Q: The target is a type II toxin-antitoxin system HicB family antitoxin from an Acidobacteriota bacterium: MAVVHIEAEIPWRIRRVYGEHWVGICDPLELTVESETWADLMEDIALTLDAMLHDLLSNNELDQFLQDRGWTAHGPTDGAEAVRFDVPFIPALVQPDDSTAAFHR

The starting nanobody, numbered sequentially, is: EVQLVESGGGLVQAGGSLRLFCAASGFIISEVFIAWLRQAPGKRREWVALINENGDINYADSVKDRFTISRDNAKNTVSLQMNSLKPEDTAIYFCARFGPGASSLWGQGTQVTVSS

Computed backbone of the complex, before any changes:
């Protein structure tokens, strides 16, 4: 499995919904991901981004998608070997209208 | 009410076949990105088959030519036909919705065990 590394800044707003549910929202890509734990959310975001790039690659849309956003890809792009995309993202914890919670950063 | 439910898992001998089903409730599966993913014991989840809202299909290299994803819009289901199964295909298989325009949603998974 070869890894293609993406250079990008992909912001995600992360909210905790009443202690047992996590929601991540990526406005630039119009993605929403929900998970039970922080760790699951991070994994699910990574899987979502990897799957999305594979869809774009299989449709010959990936190069244009990256170019339109100023993103770059590094790694093997040729050949018979399976590829996995390593897509960085920038999580930022966002609290709804609760100033007390903001002190737990 | 918005959910995905997997079924069709079980125990099968190596070289055998199995068909999984994913039933969607509360949304129309032809309007979203649907994937099958799997998680083997002690490993991270990996996607195995994708179908987008335009009907474009993609497979992970490890299952290409052995697995076939299909969508039945009348039944609001997606299926995964798995042929030539190998022990390394043993995993919990999940159906998931994600991609632009919809929040992610995961089923609870169905166990597939391939014995040698």
């Amino acid at each position: 499995m070869a890894v293609v590394h993406i250079e990008a800044e992909i912001p995600w707003r992360i909210r905790r919904v009443y202690g047992e549910h996590w929601v991540g929202i990526c406005d630039p890509l119009e993605l929403t991901v929900e998970s039970e734990t922080w760790a699951d959310l991070m994994e699910d975001i990574a899987l979502t981004l990897d799957a999305m790039l594979h869809d774009l690659l299989s449709n010959n849309e990936l190069d244009q998608f990256l170019q339109d956003r100023g993103w770059t890809a590094h790694g093997p792009t040729d050949g018979a070997e399976a590829v996995r995309f390593d897509v960085p993202f920038i999580p930022a914890l966002v609290q709804p209208d609760d100033s007390t919670a903001a002190f737990h950063r | 009410e918005v959910q995905l439910v997997e079924s069709g898992g079980g125990l099968v001998q190596a070289g055998g076949s199995l068909r999984l089903f994913c039933a969607a409730s509360g949304f129309i599966i032809s309007e979203v990105f649907i994937a099958w993913l799997r998680q083997a014991p002690g490993k991270r989840r990996e996607w195995v088959a994708l179908i987008n809202e335009n009907g474009d299909i993609n497979y992970a290299d490890s299952v290409k030519d052995r697995f076939t994803i299909s969508r039945d819009n009348a039944k609001n289901t997606v299926s995964l036909q798995m042929n030539s199964l190998k022990p390394e295909d043993t995993a919990i298989y999940f159906c998931a919705r994600f991609g632009p325009g919809a929040s992610s949603l995961w089923g609870q998974g169905t166990q597939v065990t391939v014995s040698s």

A: All structures and binding changes here are computed predictions, not observations.

Q: What is the expected outcome of mutating the binder's asparagine 52 to aspartate, proline 100 to aspartate and serine 104 to glutamine?

A: Probably diminished binding. Asn52 in CDR2 hydrogen-bonds to target Asp55, which an aspartate might repel. The variant cannot be placed reliably, though, and either CDR3 mutation could share the blame.

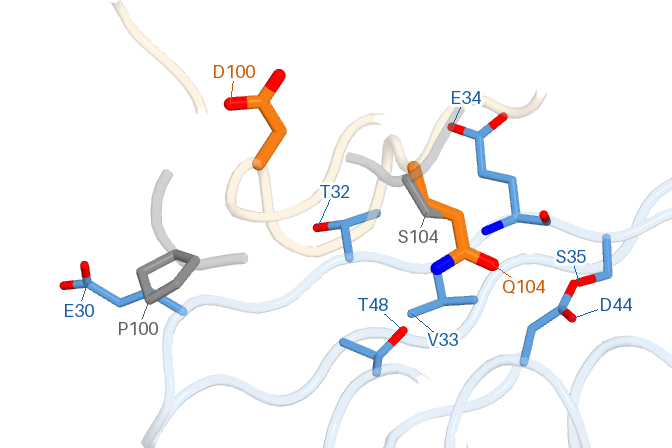
Serine 104 to glutamine and proline 100 to aspartate, overlaid on the earlier pose, with old side chains gray, new ones orange and target residues, including Glu30 and Thr32, blue. In every panel, a dashed line is a polar contact in that particular model; the text goes by what most predictions agree on, which may be fewer bonds.

Q: Do aspartate 56 to asparagine, asparagine 58 to histidine and glycine 101 to asparagine improve complementarity?

A: No, predicted binding worsens, and the pose is uncertain. Binder Asn58 and Gly101 originally hydrogen-bond to the backbones of target His54 and Glu30, respectively, and larger residues may disturb those bonds.

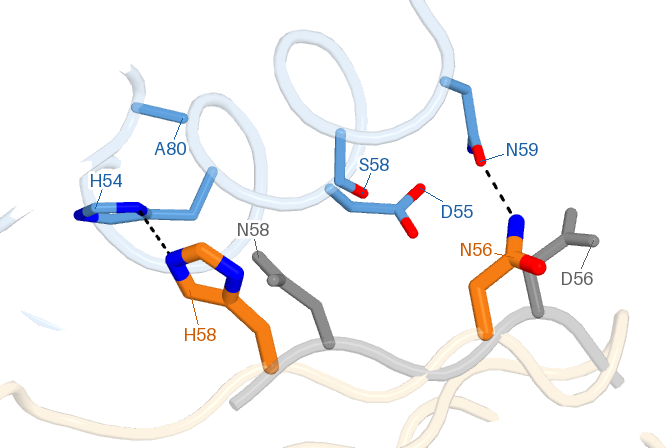
Asparagine 58 to histidine and aspartate 56 to asparagine, with target His54, Ser58 and Asn59.

Q: Can glycine 99 to arginine be regarded as beneficial?

A: No, it is predicted to be detrimental. This CDR3 glycine only grazes target Glu30 and Leu31. Arginine leaves no dependable pose, perhaps because the loop needs glycine's smallness or flexibility.

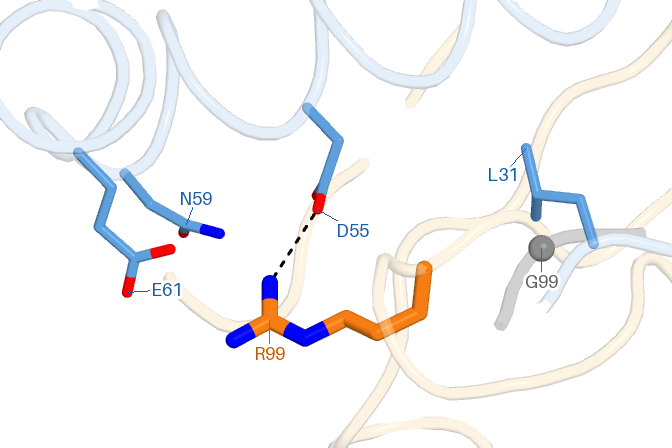
Glycine 99 to arginine, with target Leu31 and Asp55.

Q: What's the effect of aspartate 56 to threonine, alanine 102 to isoleucine, serine 103 to glutamine and serine 104 to leucine?

A: Negative, in the prediction. Binder Ser104 pairs backbone to backbone with Thr32 on a target strand. Three bulkier residues in a row may upset that pairing, although the new arrangement is unresolved.

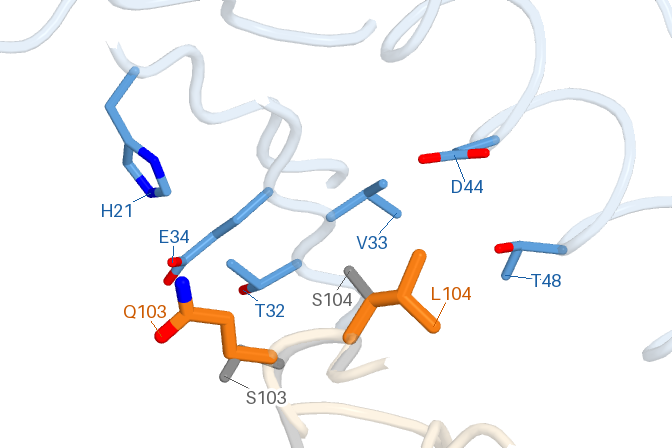
Serine 104 to leucine and serine 103 to glutamine, overlaid on the earlier pose, with target Thr32, Val33 and Glu34.

Q: What should we expect from phenylalanine 33 to isoleucine, aspartate 56 to alanine and serine 103 to glycine?

A: Probably diminished binding. The original side chains rest against target Asp55, Asn59 and Thr32, respectively. Shrinking all three may cost packing, but there is no trustworthy pose to check.

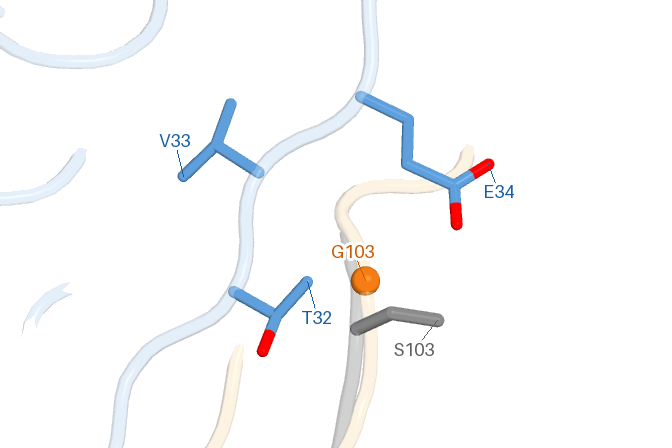
Serine 103 to glycine, with target Thr32, Val33 and Glu34.

Q: Does alanine 102 to valine improve the interface?

A: Yes, predicted binding improves, and this becomes the template for further mutations. Both residues merely brush target Thr32, so contacts don't explain the gain. Valine's preference for extended backbones might steady CDR3.

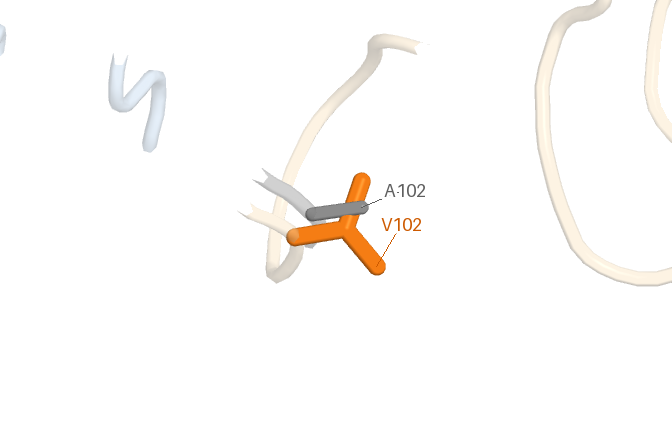
Alanine 102 to valine, with no target residue close enough to draw.

Q: Are glycine 99 to valine and serine 103 to histidine beneficial?

A: No, they are predicted to be strongly detrimental, with no reliable placement. Valine may crowd the loop near target Leu31, or histidine may fit poorly against target Thr32.

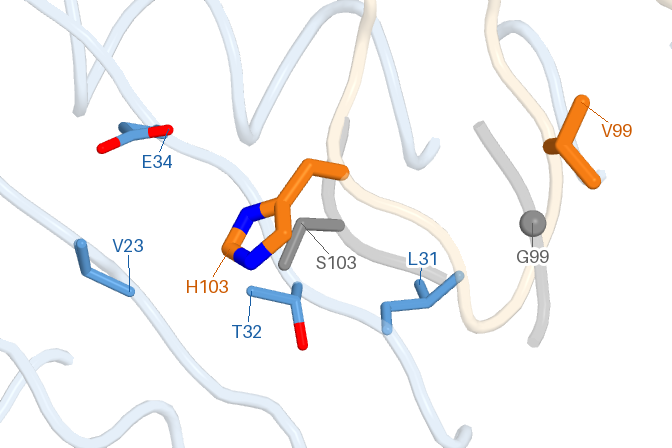
Serine 103 to histidine and glycine 99 to valine, with target Leu31, Thr32 and Glu34.

Q: What's the effect of isoleucine 28 to threonine, phenylalanine 33 to leucine, isoleucine 34 to methionine and serine 103 to arginine?

A: Strongly positive, as modelled, giving a new template. Binder Arg103 keeps the contact with target Thr32 and adds a salt bridge to Glu34, although binder Ser104 loses its bond to that glutamate's backbone. In CDR1, Leu33 reaches target Met52 as well as Asp55, while Thr28 and Met34 make no lasting contact. Charge pairing and hydrophobic packing plausibly help, but neither is isolated.

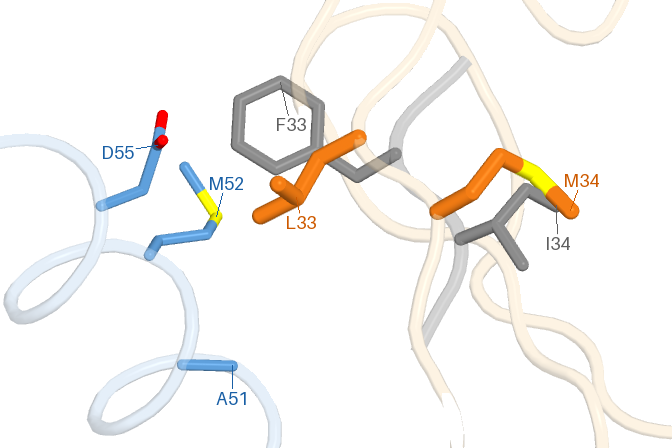
Phenylalanine 33 to leucine and isoleucine 34 to methionine, with target Ala51, Met52 and Asp55.

Q: What is expected from valine 32 to tyrosine, aspartate 56 to asparagine, glycine 99 to serine and serine 104 to threonine?

A: Probably diminished binding, so the template stays. Binder Asn56 gains hydrogen bonds to target Ser58 and Asn59, and binder Thr104 to target Thr32. Ser99 keeps only a faint contact with target Leu31. These contacts don't account for the decline.

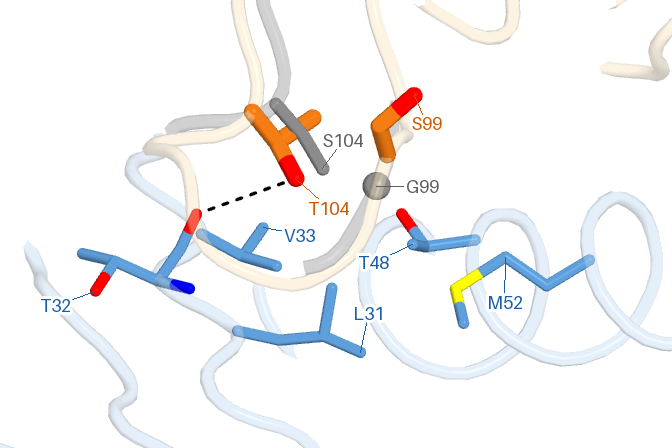
Serine 104 to threonine and glycine 99 to serine, with target Leu31 and Thr32.

Q: Do asparagine 52 to serine, phenylalanine 98 to alanine, valine 102 to leucine and arginine 103 to threonine improve complementarity?

A: No, predicted binding worsens greatly, and no clear pose emerges. The binder gives up the ring lying against target Thr48 and Ala51 and the charge paired with target Glu34. Either could matter.

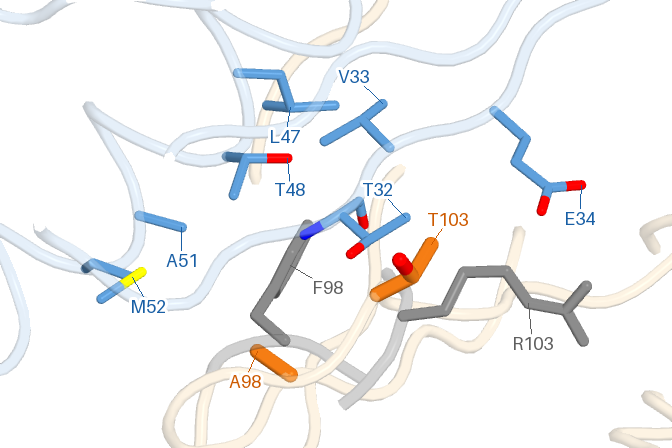
Phenylalanine 98 to alanine and arginine 103 to threonine, overlaid on the earlier pose, with target Glu34, Thr48 and Ala51.

Q: Can leucine 33 to alanine, aspartate 56 to asparagine, arginine 103 to isoleucine and serine 104 to threonine be considered beneficial?

A: No, they are computed to be very detrimental. Alanine no longer reaches target Met52 or Asp55, and isoleucine touches target Glu34 without a salt bridge. Such losses seem to outweigh new hydrogen bonds to target Asn59 and Thr32.

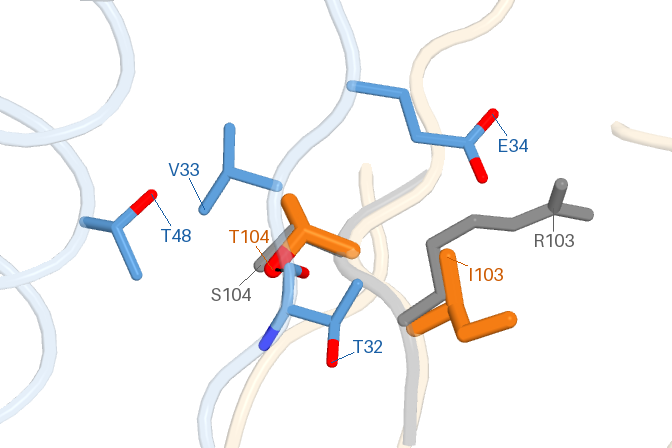
Serine 104 to threonine and arginine 103 to isoleucine, with target Thr32 and Glu34.

Q: What's the effect of valine 32 to tyrosine, aspartate 56 to asparagine and serine 104 to threonine?

A: Positive, by prediction, and all three join the template. Binder Asn56 adds hydrogen bonds to Ser58 and Asn59 on the target helix, Thr104 preserves the strand pairing, and Tyr32 has no steady target partner. The gain comes despite binder Arg103 losing its salt bridge and Leu33 its contact with target Met52. Round nine differs only by glycine 99 to serine, which singles out that mutation as the liability there.

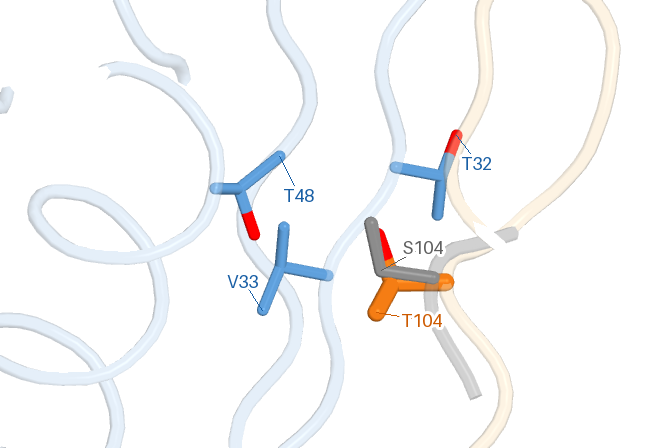
Serine 104 to threonine, with target Thr32, Val33 and Thr48.

Q: What is the expected outcome of arginine 103 to tyrosine?

A: Probably much diminished binding. Both side chains lie against target Thr32, so that contact doesn't explain it. Positive charge near target Glu34 may matter even without a steady salt bridge.

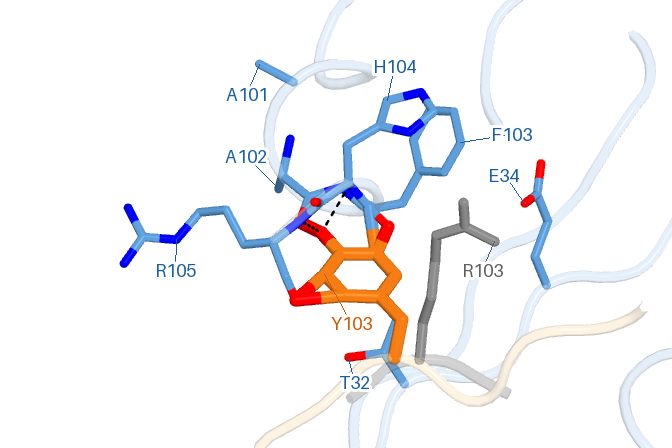
Arginine 103 to tyrosine, with target Thr32 and Glu34.

Q: Do leucine 50 to glycine and asparagine 56 to threonine improve the interface?

A: Yes, predicted binding improves, and both CDR2 mutations enter the template. The contacts offer no clear reason: glycine gives up packing against target Ala51, and threonine rests on target Ser58 without asparagine's hydrogen bonds. The binder may settle differently, since its Arg44 now meets target Arg84, despite their like charges.

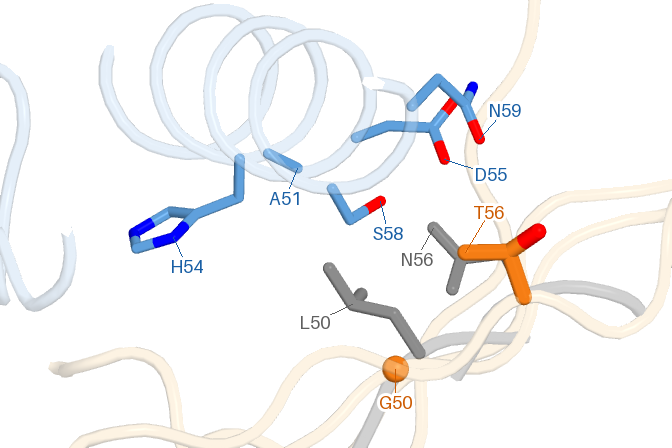
Asparagine 56 to threonine and leucine 50 to glycine, with target Ala51, Ser58 and Asn59.

Q: Is glycine 101 to leucine beneficial for engaging the target?

A: No, it is predicted to be highly detrimental. The backbone hydrogen bond to target Glu30 survives and leucine adds packing there, so contacts leave the drop unexplained. The loop may need a shape that glycine adopts more easily.

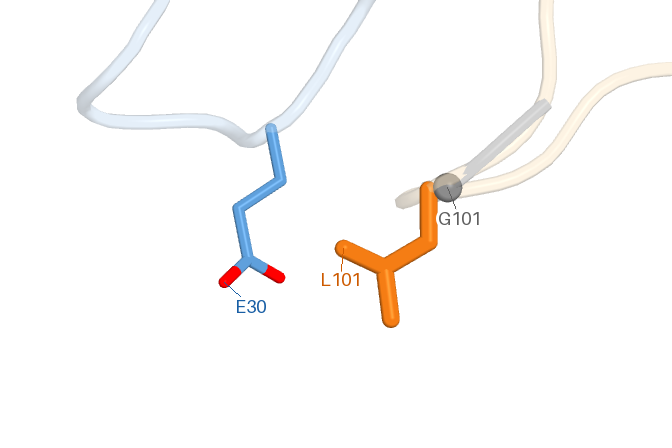
Glycine 101 to leucine, with target Glu30.

Q: What's the effect of proline 100 to isoleucine, arginine 103 to serine and threonine 104 to proline?

A: Strongly negative, as computed, with no dependable pose. In the template, Arg103 again pairs with target Glu34, and Thr104 hydrogen-bonds to target Thr32 and Thr48. Serine lacks the charge, while proline lacks both a hydroxyl and a backbone NH, so these links are probably disrupted.

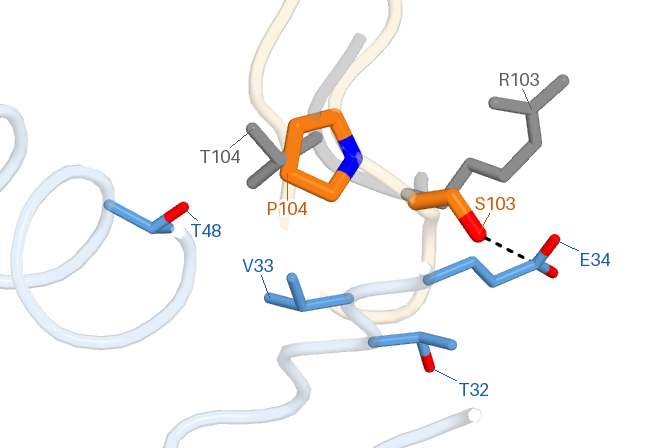
Threonine 104 to proline and arginine 103 to serine, with target Thr32, Glu34 and Thr48.

Q: What should we expect from phenylalanine 98 to leucine and proline 100 to leucine?

A: Probably much weaker binding, and the placement is uncertain. Leucine may cover target Thr48 and Ala51 less well than the aromatic ring, and losing proline may loosen CDR3.

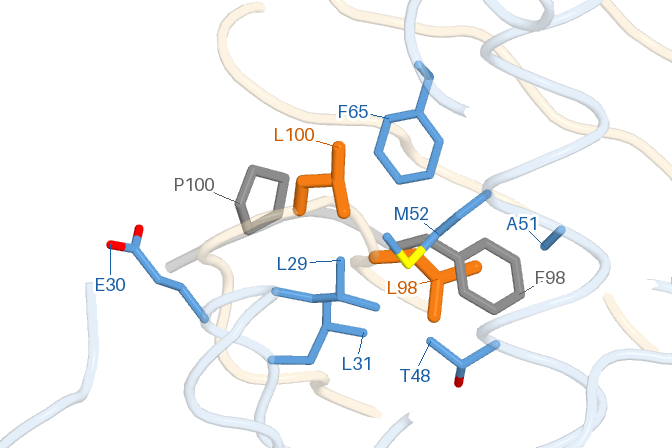
Proline 100 to leucine and phenylalanine 98 to leucine, with target Leu31, Thr48 and Ala51.

Q: Which design is best overall?

A: The template from round fourteen, predicted to bind far better than the start. It carries Thr28, Tyr32, Leu33, Met34, Gly50, Thr56, Val102, Arg103 and Thr104: EVQLVESGGGLVQAGGSLRLFCAASGFTISEYLMAWLRQAPGKRREWVAGINENGTINYADSVKDRFTISRDNAKNTVSLQMNSLKPEDTAIYFCARFGPGVRTLWGQGTQVTVSS

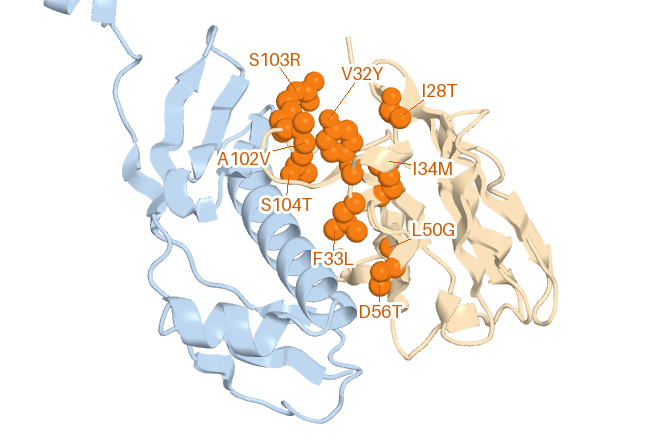
The final complex, with the target pale blue, the binder pale orange and side chains that differ from the start as orange spheres.

Q: What does this target want from a binder?

A: Along the target strand, the predictions favor a CDR3 whose Gly101 and Thr104 make backbone bonds to target Glu30 and Thr32, with valine at 102 and a positive Arg103 facing target Glu34.

Against the helix, they favor hydrophobic binder residues: Phe98 on target Thr48 and Ala51, Leu33 and Trp47 around target Ala51, and Trp106 on target Leu47, though the tryptophans are never varied. Further along, polar residues suit, with binder Asn52 bonding to target Asp55 and Asn59, and a neutral asparagine or threonine at binder position 56 beside target Ser58.

The clearest things to avoid are replacing binder Gly99 or Gly101 with larger residues and giving up Arg103. Designs that alter Phe98 or Pro100 also fare poorly in the predictions, although that evidence comes only from combined mutations.